Researcher: The target is a STAS/SEC14 domain-containing protein from Bacillota: MVKYQGKNSNYQLNVDKVKKVFHAQASGFFSEEDGASFLKDYDAITKTFPSKDYALVIDAAELKPSSPAVANMLGTLLQRYMEVPFKSRFLVTQGNIVTISQFKRLGKEIPGWTESVQYVDNFDDALKGI

The starting nanobody, numbered sequentially, is: QVKLQESGGGLVQPGGSLRLSCASSVPVSRMINMGWYRQAPGKQRELVAGIWDDGYTIYADSVKGRFTISRDDAKNTVFLQMNSLTTEDTAVYYCNALLVRGGELYEYWGQGTQVTVSS

A model of the two together, with the target as the first chain:
Amino acid sequence: MVKYQGKNSNYQLNVDKVKKVFHAQASGFFSEEDGASFLKDYDAITKTFPSKDYALVIDAAELKPSSPAVANMLGTLLQRYMEVPFKSRFLVTQGNIVTISQFKRLGKEIPGWTESVQYVDNFDDALKGI
Amino acid sequence: QVKLQESGGGLVQPGGSLRLSCASSVPVSRMINMGWYRQAPGKQRELVAGIWDDGYTIYADSVKGRFTISRDDAKNTVFLQMNSLTTEDTAVYYCNALLVRGGELYEYWGQGTQVTVSS
Repeated sequence: MVKYQGKNSNYQLNVDKVKKVFHAQASGFFSEEDGASFLKDYDAITKTFPSKDYALVIDAAELKPSSPAVANMLGTLLQRYMEVPFKSRFLVTQGNIVTISQFKRLGKEIPGWTESVQYVDNFDDALKGI
Repeated sequence: QVKLQESGGGLVQPGGSLRLSCASSVPVSRMINMGWYRQAPGKQRELVAGIWDDGYTIYADSVKGRFTISRDDAKNTVFLQMNSLTTEDTAVYYCNALLVRGGELYEYWGQGTQVTVSS
């Protein structure tokens, strides 16, 4: 498990080997430094397990909308979520409509995003779809 | 510090149209997102329409095809054009803005404008 605490943000990256879930949880308002740290930690941890047997759960339930600079980094991250060959992909939104629209806005530019990422309300709904 | 003032609400018959305006005390071009929310009596406040700083728009399913959000940077104003109104659109409509300043996210709300759709 990787844990990070920024000034106005936090994230954790967890590999659940029993459920075969990679849980990427991000909360709060990310700075550029926070986004850069997330990208680095994501790239490192996804090399440590057989990702094609795992579901990706992107947990944005508590994630606030990004600044323009951080939104560009989020676009890069969405592309990397698609480049790692996960078995399935879920986005947990918890009804945060403005943040959801940012993912949709950025995801429309990422090949495969719209077709493969399932938007769900909570983590338990993502588990049911695995 | 940021003031948002809604106008253009009122009474209208079903099938009618209204145009809401939200004037901002600071340039709307500085906002990363602006939008319209509504709250009917006894219901939760819900998003109606939003517009991002790059012009990307989002609408609630209940208003798609009937409502249009737009932004006029020269007038420091965001508009909501509401067509084909039904009684289900009766609510107080609130302007919302998101501003990034000093590495912090700030959210601002207007005081609201009443829209009533009635025969």

Modeller: All structures and binding changes here are computed, not measured in the lab.

Researcher: What does Y56F+G103D do? Binder Y56 in CDR2 rests on target R105, while G103 in CDR3 grazes target N8 and F29.

Modeller: Predicted affinity rises sharply, making this variant the incumbent. F56 lies against target K104, R105 and K108, whose long aliphatic stems could suit a flat ring. D103 makes a backbone hydrogen bond to target N8. Either swap, or both, could be responsible.

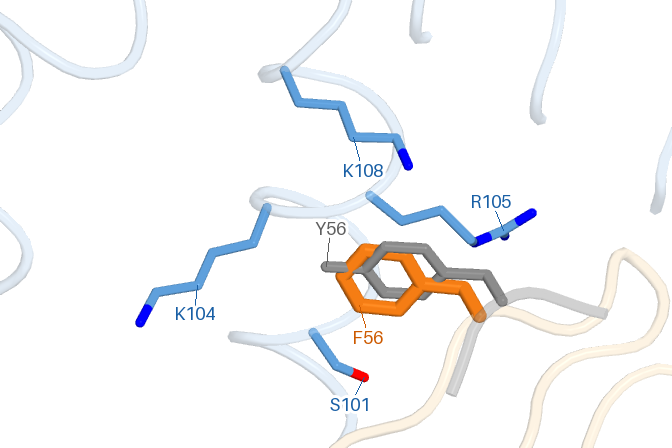
Y56F beside target S101, K104, R105 and K108, with the old side chain gray, the new orange and the target blue. Throughout, dashed lines are the polar contacts of just the one model drawn; the text follows the consensus of the predictions, so the two can differ.

Researcher: And D54S+V100H? Binder D54 in CDR2 forms a salt bridge with target R105, and V100 in CDR3 sits against target F29 and S67.

Modeller: This is a far poorer predicted binder, with no reliable placement on the target. Losing the charge pair or crowding in a histidine could each be the cause.

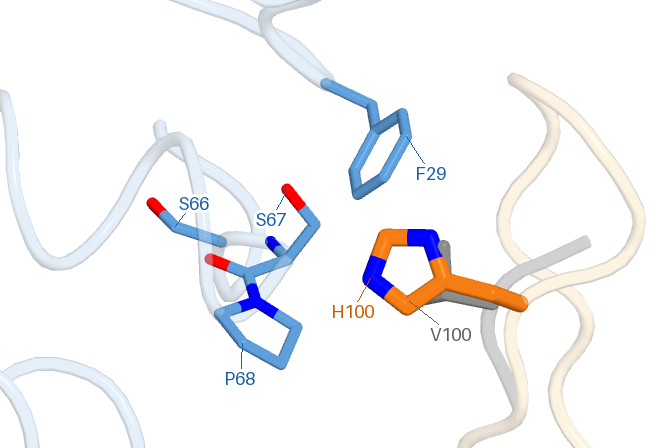
V100H, superimposed on the earlier pose, near target F29, S66, S67 and P68.

Researcher: What about E107D, at a CDR3 position with no lasting target contact?

Modeller: It is predicted to be harmless, but the incumbent stays. D107 makes no steady contact either. Binder E104 loses its salt bridge to target K7, which suggests that bridge is dispensable.

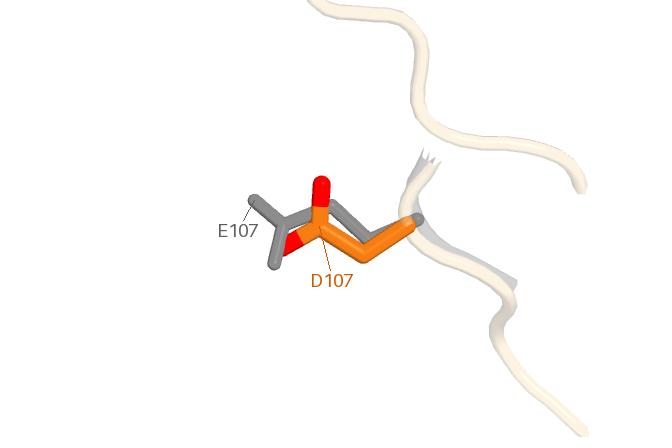
E107D, with no target residue near enough to draw.

Researcher: Binder L105 in CDR3 leans on target F29 and K64. How does L105M fare?

Modeller: Predicted binding is essentially unchanged, so leucine stays. Methionine keeps both contacts and reaches target P65 too. One hydrophobic chain apparently serves as well as the other.

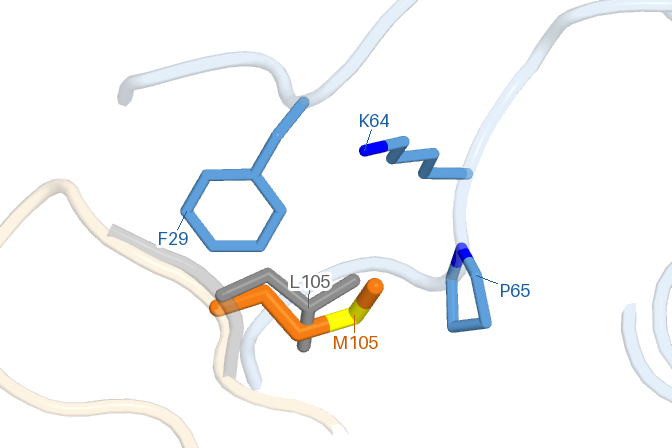
L105M with target F29, K64 and P65.

Researcher: What happens with F56I, replacing the ring that spans target K104, R105 and K108?

Modeller: Predicted affinity falls steeply. Of those three, isoleucine touches only R105. Binder D53 also loses its salt bridge to that arginine, and D54 its packing against it. A compact, branched chain probably cannot cover this stretch of helix.

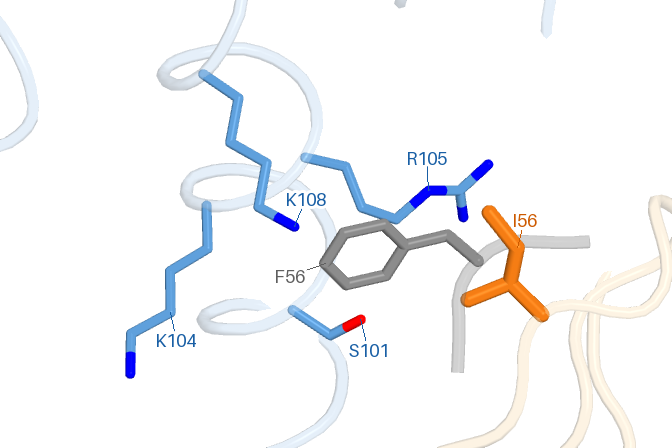
F56I beside target S101, K104, R105 and K108.

Researcher: And V100T, where the binder's valine meets target F29 and S67?

Modeller: The swap is predicted to be helpful and joins the incumbent. Threonine touches the same two residues, so the contacts don't explain the gain. It keeps valine's shape while adding a hydroxyl, which may suit a partly polar loop.

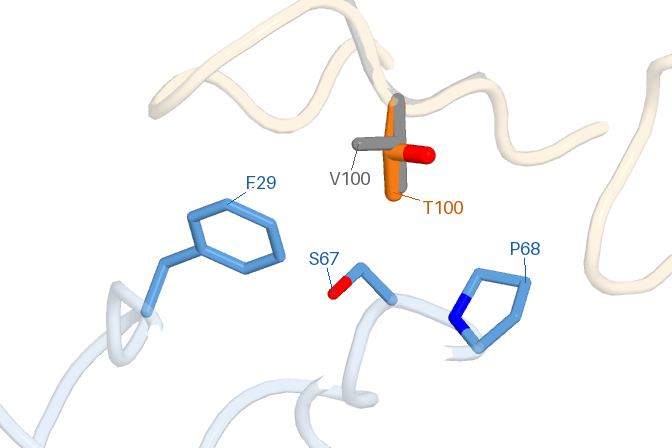
V100T near target F29, S67 and P68.

Researcher: What does F56Y do to the ring lying on target K104, R105 and K108?

Modeller: Predicted affinity holds level, and F56 is kept. Tyrosine now reaches all three, so either ring seems to fit. This hints that G103D mattered in the first variant, though that swap is not tested alone.

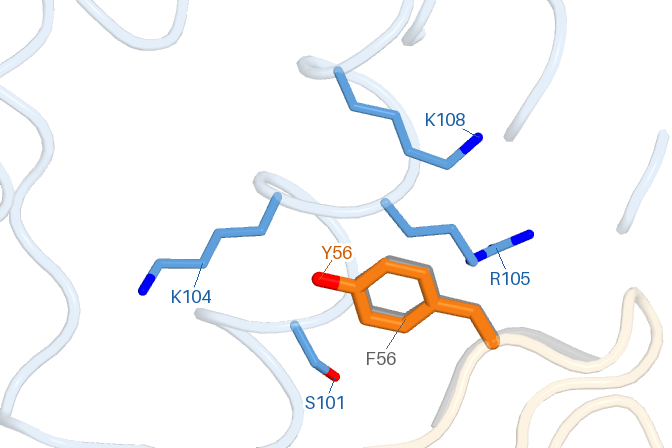
F56Y beside target S101, K104, R105 and K108.

Researcher: Binder E104 in CDR3 has a salt bridge to target K7 and a hydrogen bond to N8. What about E104Q?

Modeller: It is predicted to be harmless, without displacing the incumbent. Glutamine gives up both bonds and merely brushes target F29. Binder D103 takes over the bridge to K7, perhaps compensating.

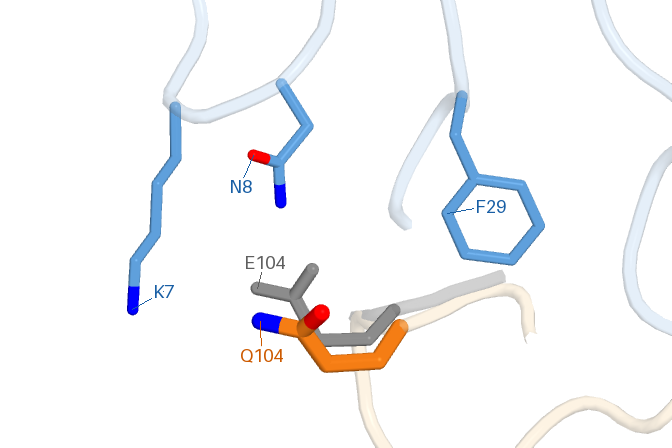
E104Q with target K7, N8 and F29.

Researcher: How about F56L, again at the ring on target K104, R105 and K108?

Modeller: Predicted binding is much weaker. Like isoleucine, leucine retains only R105. Hydrophobicity alone appears insufficient, and the reach and flat face of an aromatic ring probably matter.

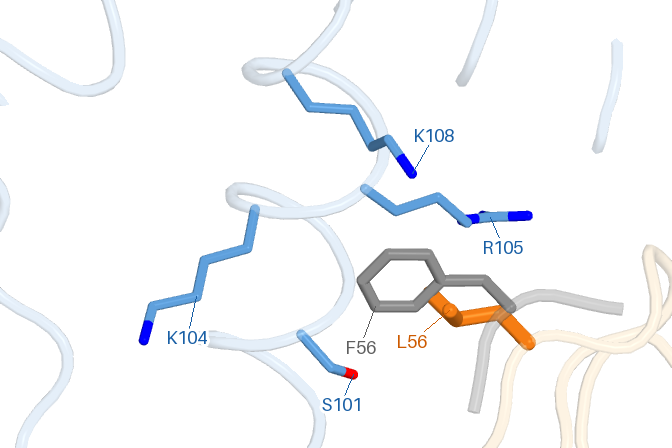
F56L beside target S101, K104, R105 and K108.

Researcher: Take W52T+D103V. Binder W52 in CDR2 touches target P65, V98, Q102 and R105 and hydrogen-bonds to S101. D103 has its backbone bond to target N8.

Modeller: The pair is predicted to destabilize the complex severely, and no dependable pose emerges. Threonine could hardly fill the space of a tryptophan that bridges loop and helix, but removing the aspartate may contribute too.

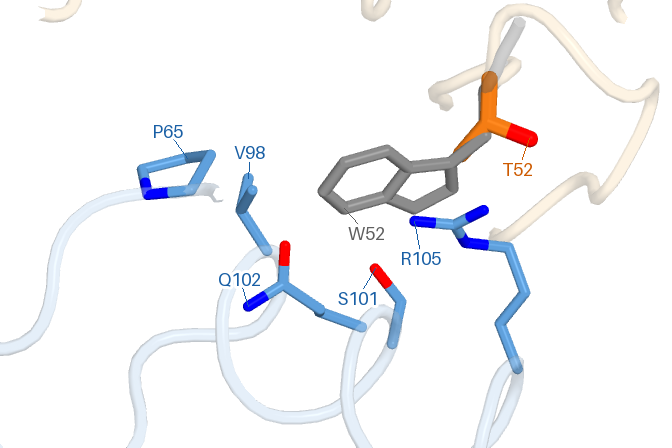
W52T, superimposed on the earlier pose, among target P65, V98, S101, Q102 and R105.

Researcher: And F56Q+L105N? Binder F56 covers target K104, R105 and K108, while L105 contacts target F29 and K64.

Modeller: Predicted affinity drops a long way, and the binder's position becomes uncertain. Both swaps put polar amides in place of nonpolar packing surfaces, a plausible cause, though their effects cannot be separated.

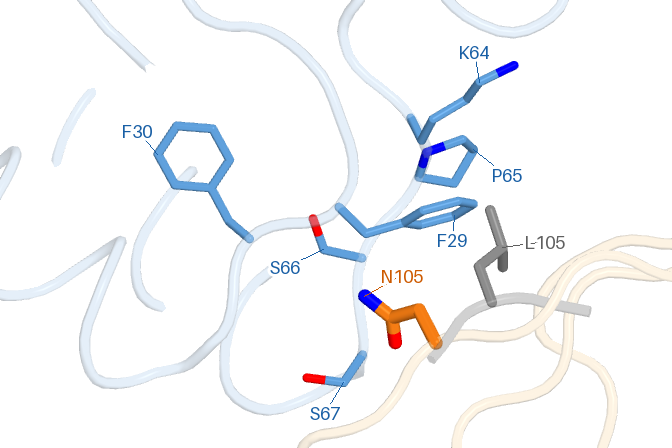
L105N near target F29, F30, K64, P65, S66 and S67.

Researcher: What of I32A+D54G? Binder I32 in CDR1 nestles against target P65 and P68, and D54 both packs and pairs its charge with target R105.

Modeller: Together they are predicted to be very harmful, leaving no trustworthy pose. Alanine offers the prolines less surface, and glycine removes the charge. Both variants lacking D54 fare badly, but each carries a second swap.

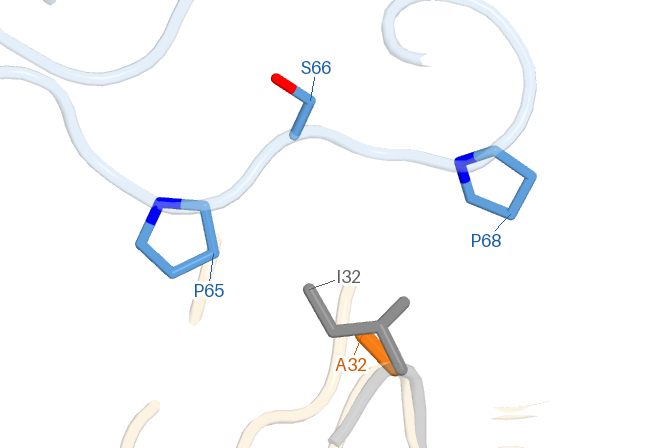
I32A, superimposed on the earlier pose, by target P65, S66 and P68.

Researcher: Binder T100 rests on target F29 and S67. What does T100G do?

Modeller: Predicted binding is about as strong as before, and threonine stays. Glycine only skims F29, and binder F56 loses target K104. Binder I32 shifts from target P65 and P68 to F29, S66 and S67, possibly filling the vacated space.

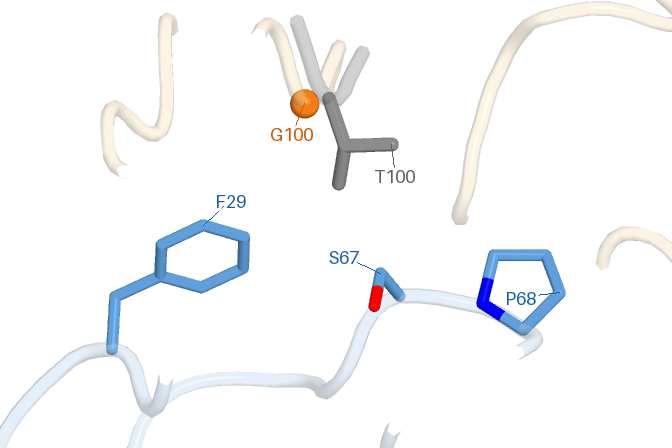
T100G near target F29, S67 and P68.

Researcher: And G102T, at a CDR3 glycine that just brushes target F29?

Modeller: That makes a much poorer predicted binder. Threonine hardly touches F29 either, and binder I32 loses target P65. The contacts explain little, since T100G also loses that one. The loop may need a backbone shape that glycine adopts more easily.

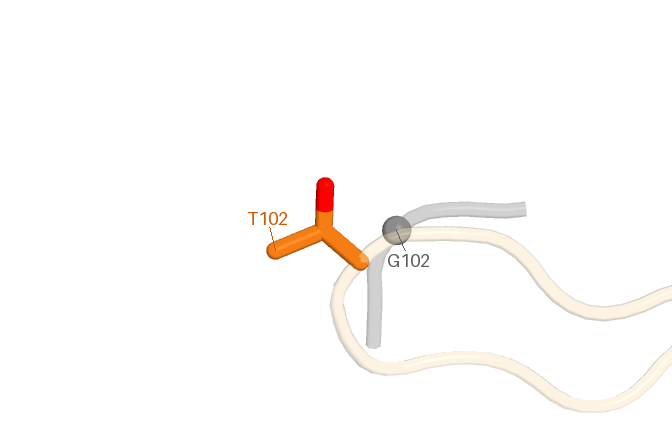
G102T, with no target residue in drawing range.

Researcher: Binder I58 in CDR2 lies against target I97 and S101. What happens with I58F?

Modeller: It is predicted to stabilize the complex greatly and becomes the incumbent. Phenylalanine keeps both contacts and adds target V98. The larger ring probably covers this hydrophobic patch of helix more fully.

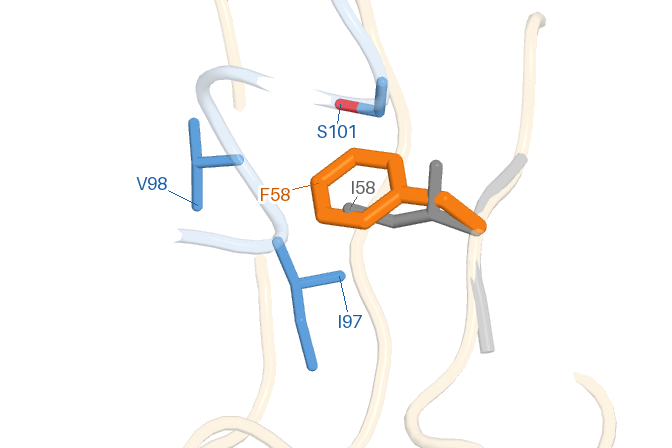
I58F with target I97, V98 and S101.

Researcher: Which design is best overall, and what does this target want?

Modeller: The best carries Y56F+I58F+V100T+G103D and is a far better predicted binder than the start, with a confidently modelled interface: QVKLQESGGGLVQPGGSLRLSCASSVPVSRMINMGWYRQAPGKQRELVAGIWDDGFTFYADSVKGRFTISRDDAKNTVFLQMNSLTTEDTAVYYCNALLTRGDELYEYWGQGTQVTVSS

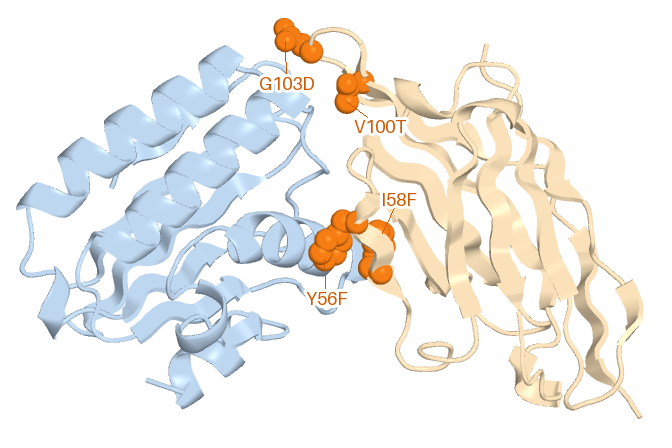
The final complex, target pale blue and binder pale orange, with side chains that differ from the start as orange spheres.

Modeller: The predictions favor aromatic CDR2 side chains along the target helix: phenylalanine at binder 58 over target I97 and V98, and phenylalanine or tyrosine at 56 across target K104, R105 and K108. Binder W52 and the acidic D53 and D54 converge on target R105, and I32 meets target P65 and P68. These look worth keeping, although none is swapped alone.

Around target F29, the predictions favor threonine over valine at binder 100, tolerate glycine there, and accept leucine or methionine at 105. Binder D103 is worth retaining near target K7 and N8, while the charge on E104 seems optional.

They disfavor aliphatic chains at binder 56, threonine in place of G102, and paired swaps that strip bulk or charge from the CDR2 contacts.